# A minibinder against a Cytophagales DUF2383 domain-containing protein

Target sequence: MNVKETRGEVLDQLNKLLTSAHDAEKGYQEAAENVKDAELKSLFLAQSRERAEFGQELDREIRALGGDPEGGTSLASDLHRAWINIKSAVSGSTDKAVAEECQRGDAEALDEYRDVLEQTDIAASTRELLLRQKSKVESAHATMGRLALVV

Starting binder, 69 residues: DMKEQLLRLRNRIAEKISKAEDGETRAKYLELYDRVAKAIEDADDDDDDDDIDKYVDLVVDFRIIIKQS

Structure prediction before any mutation:
């Protein structure tokens, strides 16, 4: 088994999660810009800040494993379909549409966390970090679903 | 700053209490007001993941009462 190839795969997947965290940070910022209700705006900004914190944690983890984070150039990935649709939301139930797009974006992030966590060669400390982040994304996904039903 | 957001939420719930048209709706807002007040007491100066989750749940419950009334 080639240890460098195994670590390279983990680093690639961690960089994918870093990109996903930056996408979510920007997506929630855009969600906040597209609602008028102060509580919804505050809720979306809080989620955006949490995803920025996930990005910082992933950046540190990638560096600790000897990798180079690719965070800054991932702004091009704000073309992520779910997060892009927030800007194209039309009149009517805009708050509902925004919440649904956030829910879809978090669902995609959860798939990526699951894929990475299925790796058997992830260090225990890395696994604990990803499980904690995944747990917070799961909570946000459920919350966005509940929010969409009441706005 | 989650504590600031909780304080603003409490103020908005208080406004709803003063304007409630029926006792059942008023009771729901009163119960939520108490939950927010407890979250304010429990909030640290540091924002952490638990504080954000508590705020989110309270906002969703606030919106549920608004929609039902």
């Amino acid at each position: 088994m080639n240890v460098k190839e195994t670590r390279g795969e983990v680093l690639d997947q961690l960089n994918k999660l870093l990109t996903s965290a930056h996408d979510a940070e920007k997506g929630y910022q855009e969600a906040a810009e597209n609602v008028k209700d102060a509580e919804l705006k505050s809720l979306f900004l809080a989620q955006s800040r949490e995803r920025a914190e996930f990005g910082q944690e992933l950046d540190r983890e990638i560096r600790a494993l000897g990798g180079d984070p690719e965070g800054g150039t991932s702004l091009a990935s704000d073309l992520h379909r779910a997060w892009i649709n927030i800007k194209s939301a039309v009149s009517g139930s805009t708050d509902k549409a925004v919440a649904e797009e956030c829910q879809r974006g978090d669902a995609e992030a959860l798939d990526e966390y699951r894929d990475v966590l299925e790796q058997t060669d992830i260090a225990a400390s890395t696994r604990e970090l990803l499980l904690r982040q995944k747990s917070k994304v799961e909570s946000a996904h459920a919350t966005m679903g509940r929010l969409a039903l009441v706005v | 700053d989650m504590k600031e957001q909780l304080l603003r939420l409490r103020n908005r719930i208080a406004e709803k209490i003063s304007k409630a048209e029926d006792g059942e709706t008023r009771a729901k807002y009163l119960e939520l007001y108490d939950r927010v007040a407890k979250a304010i007491e429990d909030a640290d100066d540091d924002d952490d993941d638990d504080d954000i989750d508590k705020y989110v749940d309270l906002v969703v419950d606030f919106r549920i009462i608004i929609k039902q009334s």

The site on this DUF2383 protein was mostly helical. Target Ser42, Leu43, Ala46 and Thr143 formed its middle, with Glu50, Glu53 and Lys136 at one end and Asp37, Glu39, Arg146 and Val150 toward the other. The binder lay across it with helix 3, supported by helix 1.

All structures and rankings here were computed, and none came from measuring binding. Each design was made from the baseline, the best design up to that point, and compared with it. Residues belong to the binder unless marked as the target's.

## The start and middle of helix 3

The first design put methionine in place of Leu6 and serine in place of Asp49. Leu6, on helix 1, had no stable target contact. Asp49 formed a salt bridge with target Arg132 and touched target Lys136, but lay near the acidic target Glu50 and Glu53. The pair ranked higher and became the baseline. Met6 stayed out of contact, while Ser49 grazed target Glu50 and Lys136. Relief of charge repulsion was a plausible reason, though neither mutation was tried alone.

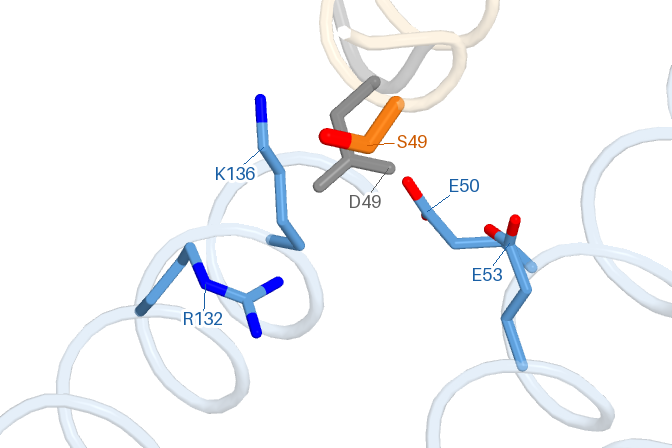
Serine (orange) in place of Asp49 (gray), with target Glu50, Glu53, Arg132 and Lys136 in blue. Only one of the repeated predictions is pictured each time, with dashes for its possible hydrogen bonds; the text follows the consensus of the predictions, so the two can differ.

Next came tryptophan in place of Tyr55, which touched and hydrogen-bonded to target Ser42, and glutamine in place of Asp61, which paired with target Arg146. This design ranked far lower. Trp55 touched target Ser42 and Leu43 without the hydrogen bond, and Gln61 gave up the salt bridge. Either mutation could have been responsible.

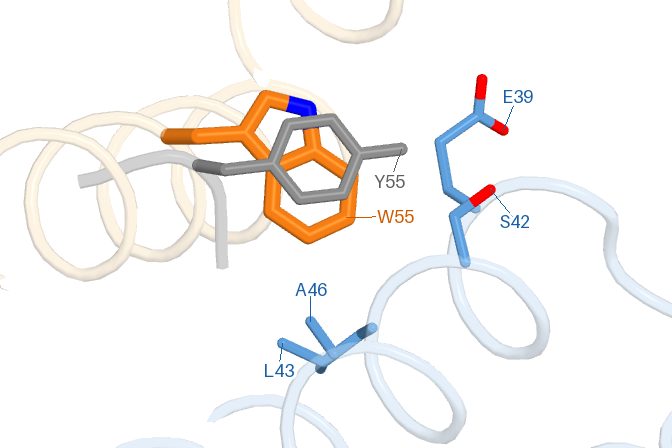
Tryptophan in place of Tyr55, near target Ser42 and Leu43.

Arginine in place of Tyr55, the neighbor of target Ser42, also ranked far lower. The binder could not be placed reliably. A flexible, charged side chain was probably a poor substitute for a ring beside target Leu43 and Ala46.

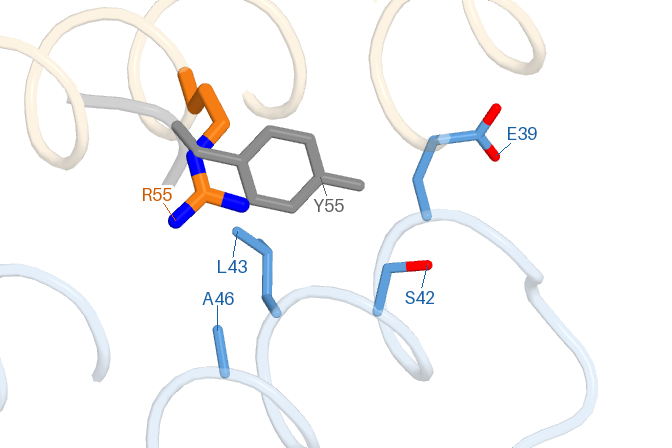
Arginine in place of Tyr55, with target Glu39, Ser42, Leu43 and Ala46.

With asparagine in place of Ser49, which skimmed target Glu50 and Lys136, the design ranked lower. Asn49 brushed those residues and target Glu53 and Arg132 without firm contact. Both side chains are neutral, so serine's smaller size may have mattered.

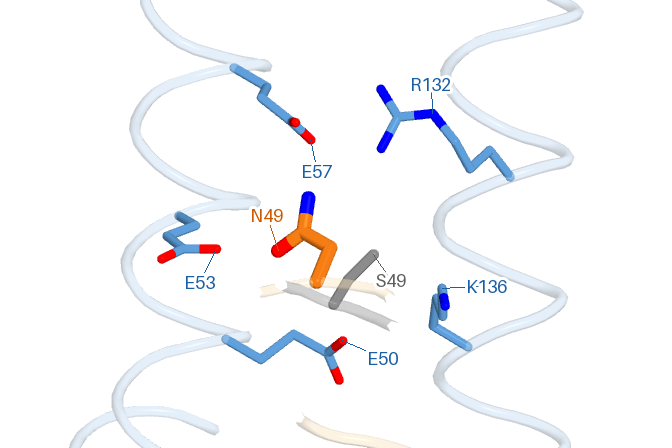
Asparagine in place of Ser49, among target Glu50, Glu53, Arg132 and Lys136.

Histidine went in place of Val56, which rested against target Leu43, Gln47 and Thr143. The design ranked about level, and valine stayed. His56 hydrogen-bonded to target Gln47 and the backbone of target Leu43, but Asp57 lost its bond to target Thr143. Gains and losses may have cancelled.

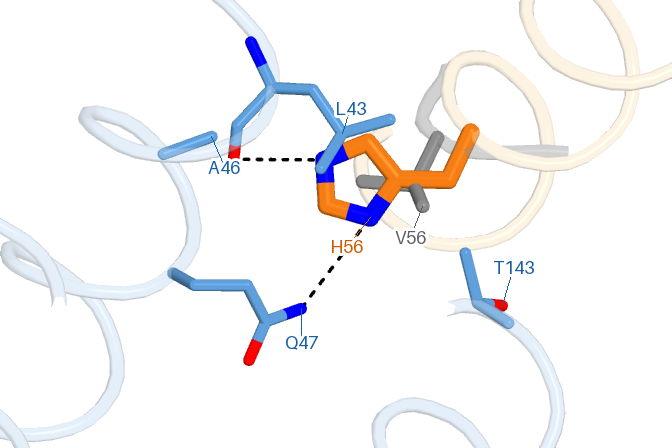
Histidine in place of Val56, with target Leu43, Gln47 and Thr143.

Tryptophan in place of Tyr55, beside target Ser42, was then tried alone. It ranked far lower, so this mutation was enough for a large drop without Gln61. As before, Met2, Ile52 and Asp57 lost contacts with target Ala46, Glu50 and Thr143, respectively. The larger ring apparently disturbed how the binder sat.

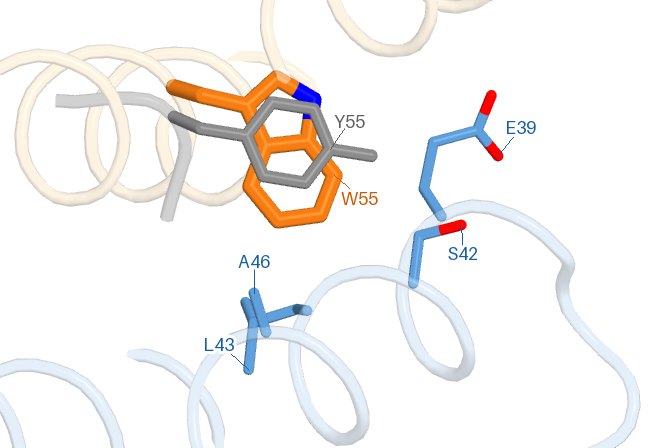
Tryptophan in place of Tyr55, with target Glu39, Ser42, Leu43 and Ala46.

## Helix 3 along target Lys136, Arg146 and Val150

One design had proline in place of both Asp53 and Asp57. Asp53 paired with target Lys136 near target Glu50, while Asp57 paired with target Arg146 and hydrogen-bonded to target Thr143. It ranked far lower and gave no dependable arrangement of the complex. Proline lacks the backbone amide hydrogen that a helix relies on, so helix 3 was probably disrupted.

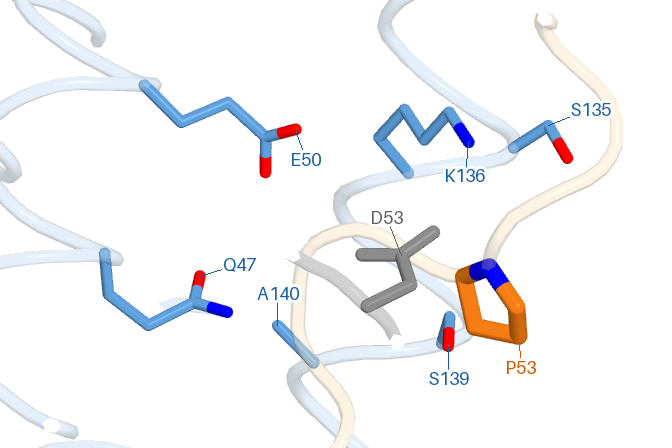
Proline in place of Asp53, laid onto the baseline's pose near target Glu50 and Lys136.

Proline in place of Asp57 alone, opposite target Thr143 and Arg146, ranked lower. Pro57 held neither partner, and Asp50 lost its salt bridge to target Lys136. The milder drop suggested that Pro53 had added to the previous loss.

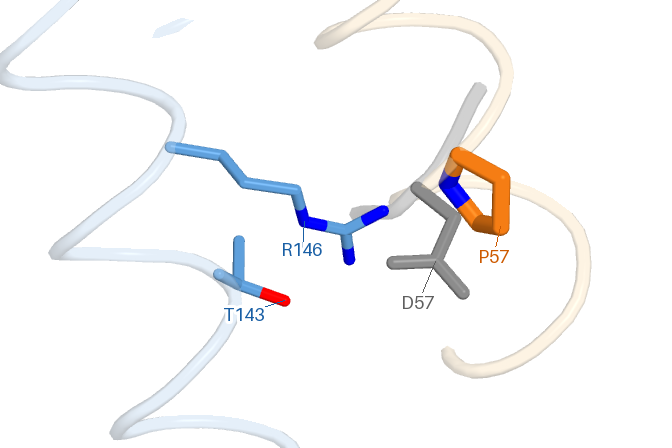
Proline in place of Asp57, opposite target Thr143 and Arg146.

Isoleucine in place of Val59 was combined with methionine in place of Ile64. Val59 sat against target Glu39 and Leu43, and Ile64 against target Val150. The result ranked far lower. Both new residues kept those partners, and although Asp57 lost its bond to target Thr143, the contacts did not explain so large a drop.

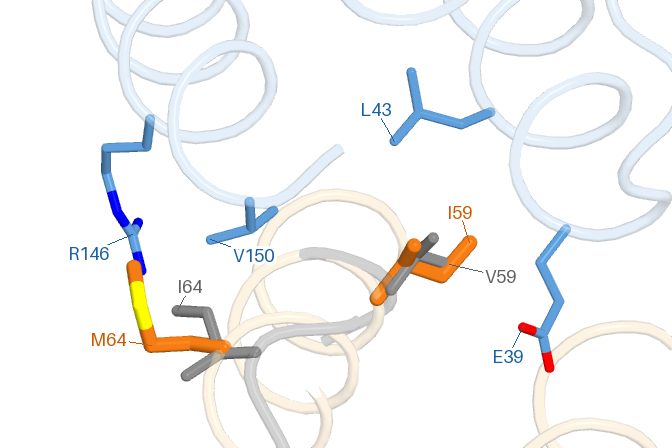
Isoleucine in place of Val59 and methionine in place of Ile64, with target Glu39, Leu43 and Val150.

Arginine in place of Val59, against target Glu39 and Leu43, ranked far lower as well. No trustworthy placement emerged. Despite the nearby glutamate, the space may have been too tight for a long, charged side chain.

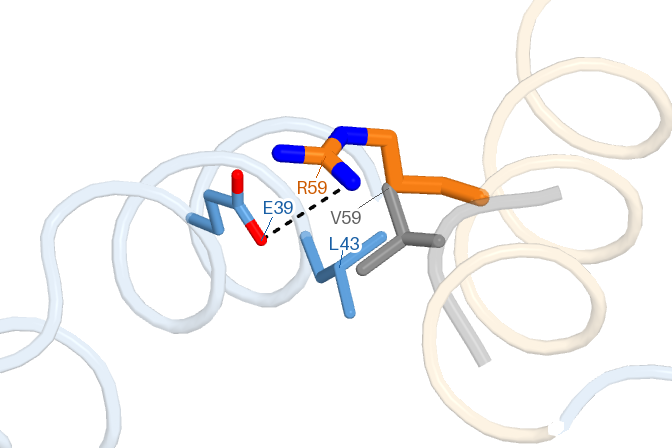
Arginine in place of Val59, beside target Glu39 and Leu43.

When proline went in place of Asp61, a salt-bridge partner of target Arg146, the design ranked lower. Pro61 made no lasting contact, and the bridge from Asp53 to target Lys136 also disappeared. Lost charge pairing and helix strain could both have contributed.

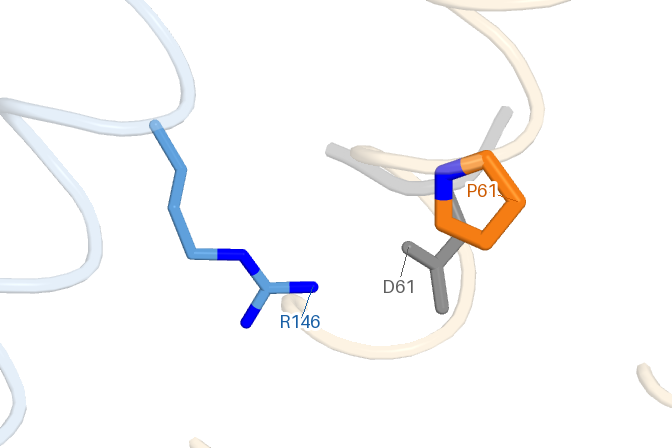
Proline in place of Asp61, near target Arg146.

## Around target Glu39, Ser42 and Thr143

Helix 1 received tyrosine in place of Gln5, which hydrogen-bonded to target Ser42, and valine in place of Leu9, which just reached target Glu39. Together they ranked lower. Each new residue leaned on the same partner, but target Ser42 lost its hydrogen bonds from positions 5 and 55. The added packing apparently did not repay the rearrangement.

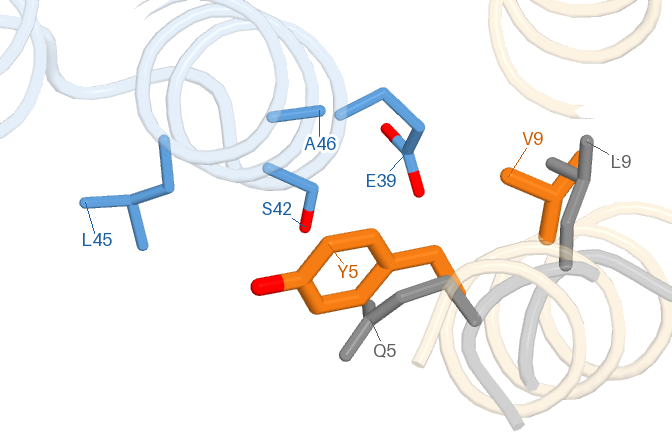
Tyrosine in place of Gln5 and valine in place of Leu9, with target Glu39 and Ser42.

The following design had tyrosine in place of Asp53, the partner of target Lys136, and threonine in place of Tyr55, the partner of target Ser42. It ranked far lower, leaving the binder's position uncertain. An acid and the ring at 55 had been removed together, so their effects could not be separated.

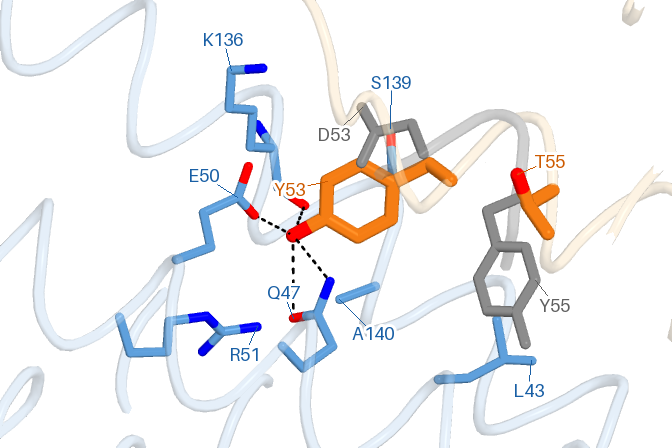
Tyrosine in place of Asp53 and threonine in place of Tyr55, with target Leu43, Glu50 and Lys136.

Phenylalanine went in place of Tyr55, which still touched and hydrogen-bonded to target Ser42. This design ranked higher and became the baseline. Phe55 lay against target Ser42 and Ala46, and the hydrogen bond proved dispensable. The spot seemed to prefer a nonpolar ring of about tyrosine's size.

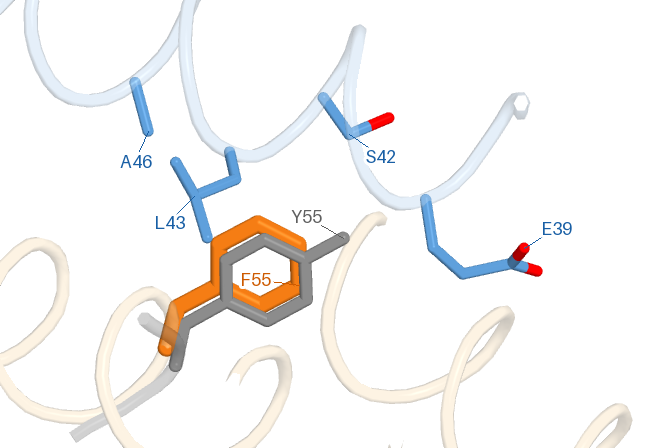
Phenylalanine in place of Tyr55, beside target Ser42 and Ala46.

Asparagine in place of Asp57 altered the residue that hydrogen-bonded to target Thr143 and formed a salt bridge with target Arg146. It ranked higher and was carried forward. Asn57 hydrogen-bonded to both. A neutral amide may have kept these partners at a smaller cost in shedding water.

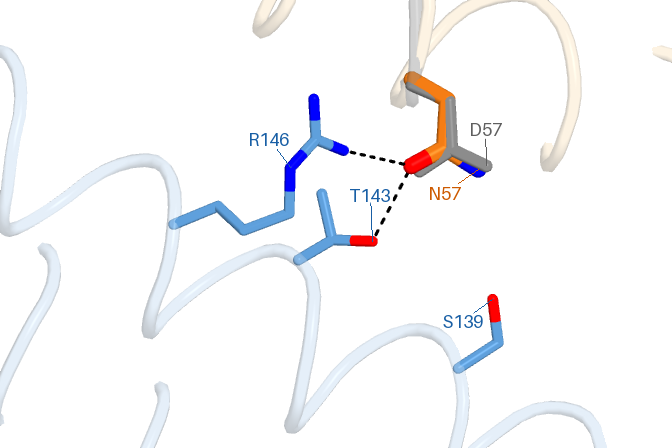
Asparagine in place of Asp57, with target Thr143 and Arg146.

## Toward the ends of helix 3

Phenylalanine in place of Ile52 came with aspartate in place of Ile64. Ile52 lay against target Ala46, Arg49 and Glu50, and Ile64 against target Val150. The design ranked far lower, with no reliable docking. Crowding at 52 or a charge against the target valine could have caused this.

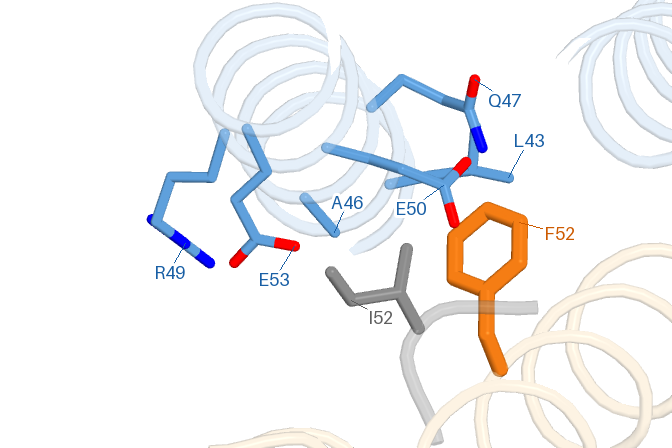
Phenylalanine in place of Ile52, near target Ala46, Arg49 and Glu50.

Another design put tyrosine in place of Val59, against target Glu39 and Leu43, and glutamate in place of Asp61, paired with target Arg146. It too ranked far lower. The binder shifted: Tyr59 reached target Asp37, Glu39 and Leu147, while Glu61 held no stable contact. The bulky ring may have displaced the helix, though it was not tested alone.

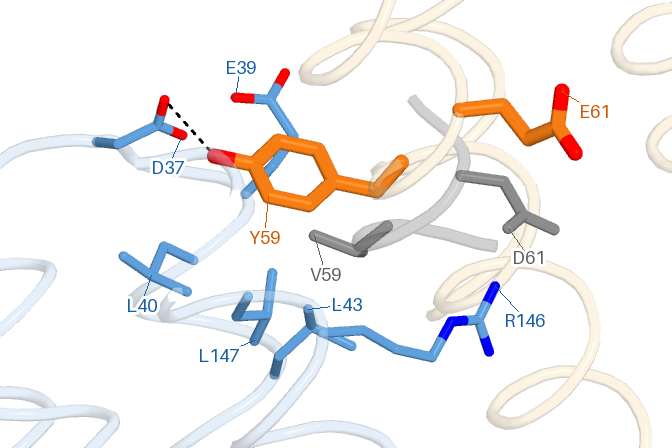
Tyrosine in place of Val59 and glutamate in place of Asp61, with target Asp37, Glu39, Arg146 and Leu147.

Phenylalanine went in place of Arg63, which formed a salt bridge with target Asp37, and valine in place of Ile64, which touched target Val150. The pair ranked higher and was kept. Phe63 nestled against target Asp37, Leu40 and Val151, while Val64 retained target Val150. On helix 1, Arg8 gained bonds to target Glu39 and Ser42 as Arg12 and Gln5 lost theirs. Added nonpolar contact was a likely reason, but neither mutation was isolated.

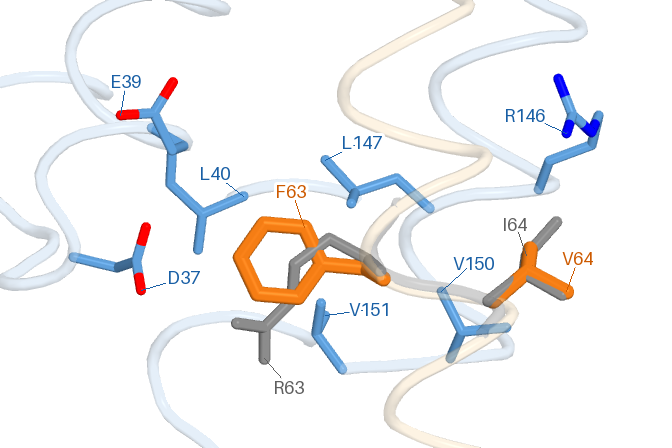
Phenylalanine in place of Arg63 and valine in place of Ile64, with target Asp37, Leu40, Val150 and Val151.

## The whole interface

That last design was the best overall and ranked far higher than the start, with a confidently predicted interface. It carried Met6, Ser49, Phe55, Asn57, Phe63 and Val64.

Final sequence: DMKEQMLRLRNRIAEKISKAEDGETRAKYLELYDRVAKAIEDADDDDDSDDIDKFVNLVVDFFVIIKQS

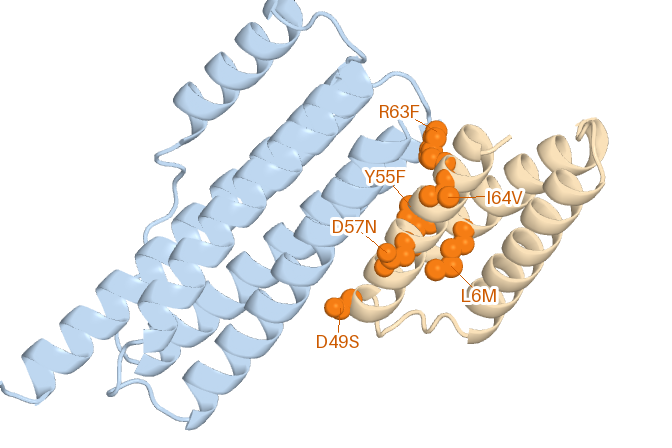
The final complex, with the target pale blue, the binder pale orange and mutated side chains as orange spheres.

The predictions favored an unbroken helix 3 with a nonpolar face: Ile52, Phe55, Val56, Val59 and Val60 over the area around target Leu43, Ala46 and Leu147, and Phe63 with Val64 by target Leu40, Val150 and Val151. Along the edges they favored a small, neutral residue at 49 and an amide at 57. Asp50 and Asp53 remained paired with target Lys136 and Asp61 with target Arg146, while helix 1 arginines met target Asp37 and Glu39.

Histidine was tolerated at 56. The predictions disfavored proline in helix 3, tryptophan or arginine at 55, and every design with a residue larger than valine at 59, although only arginine was tried there alone.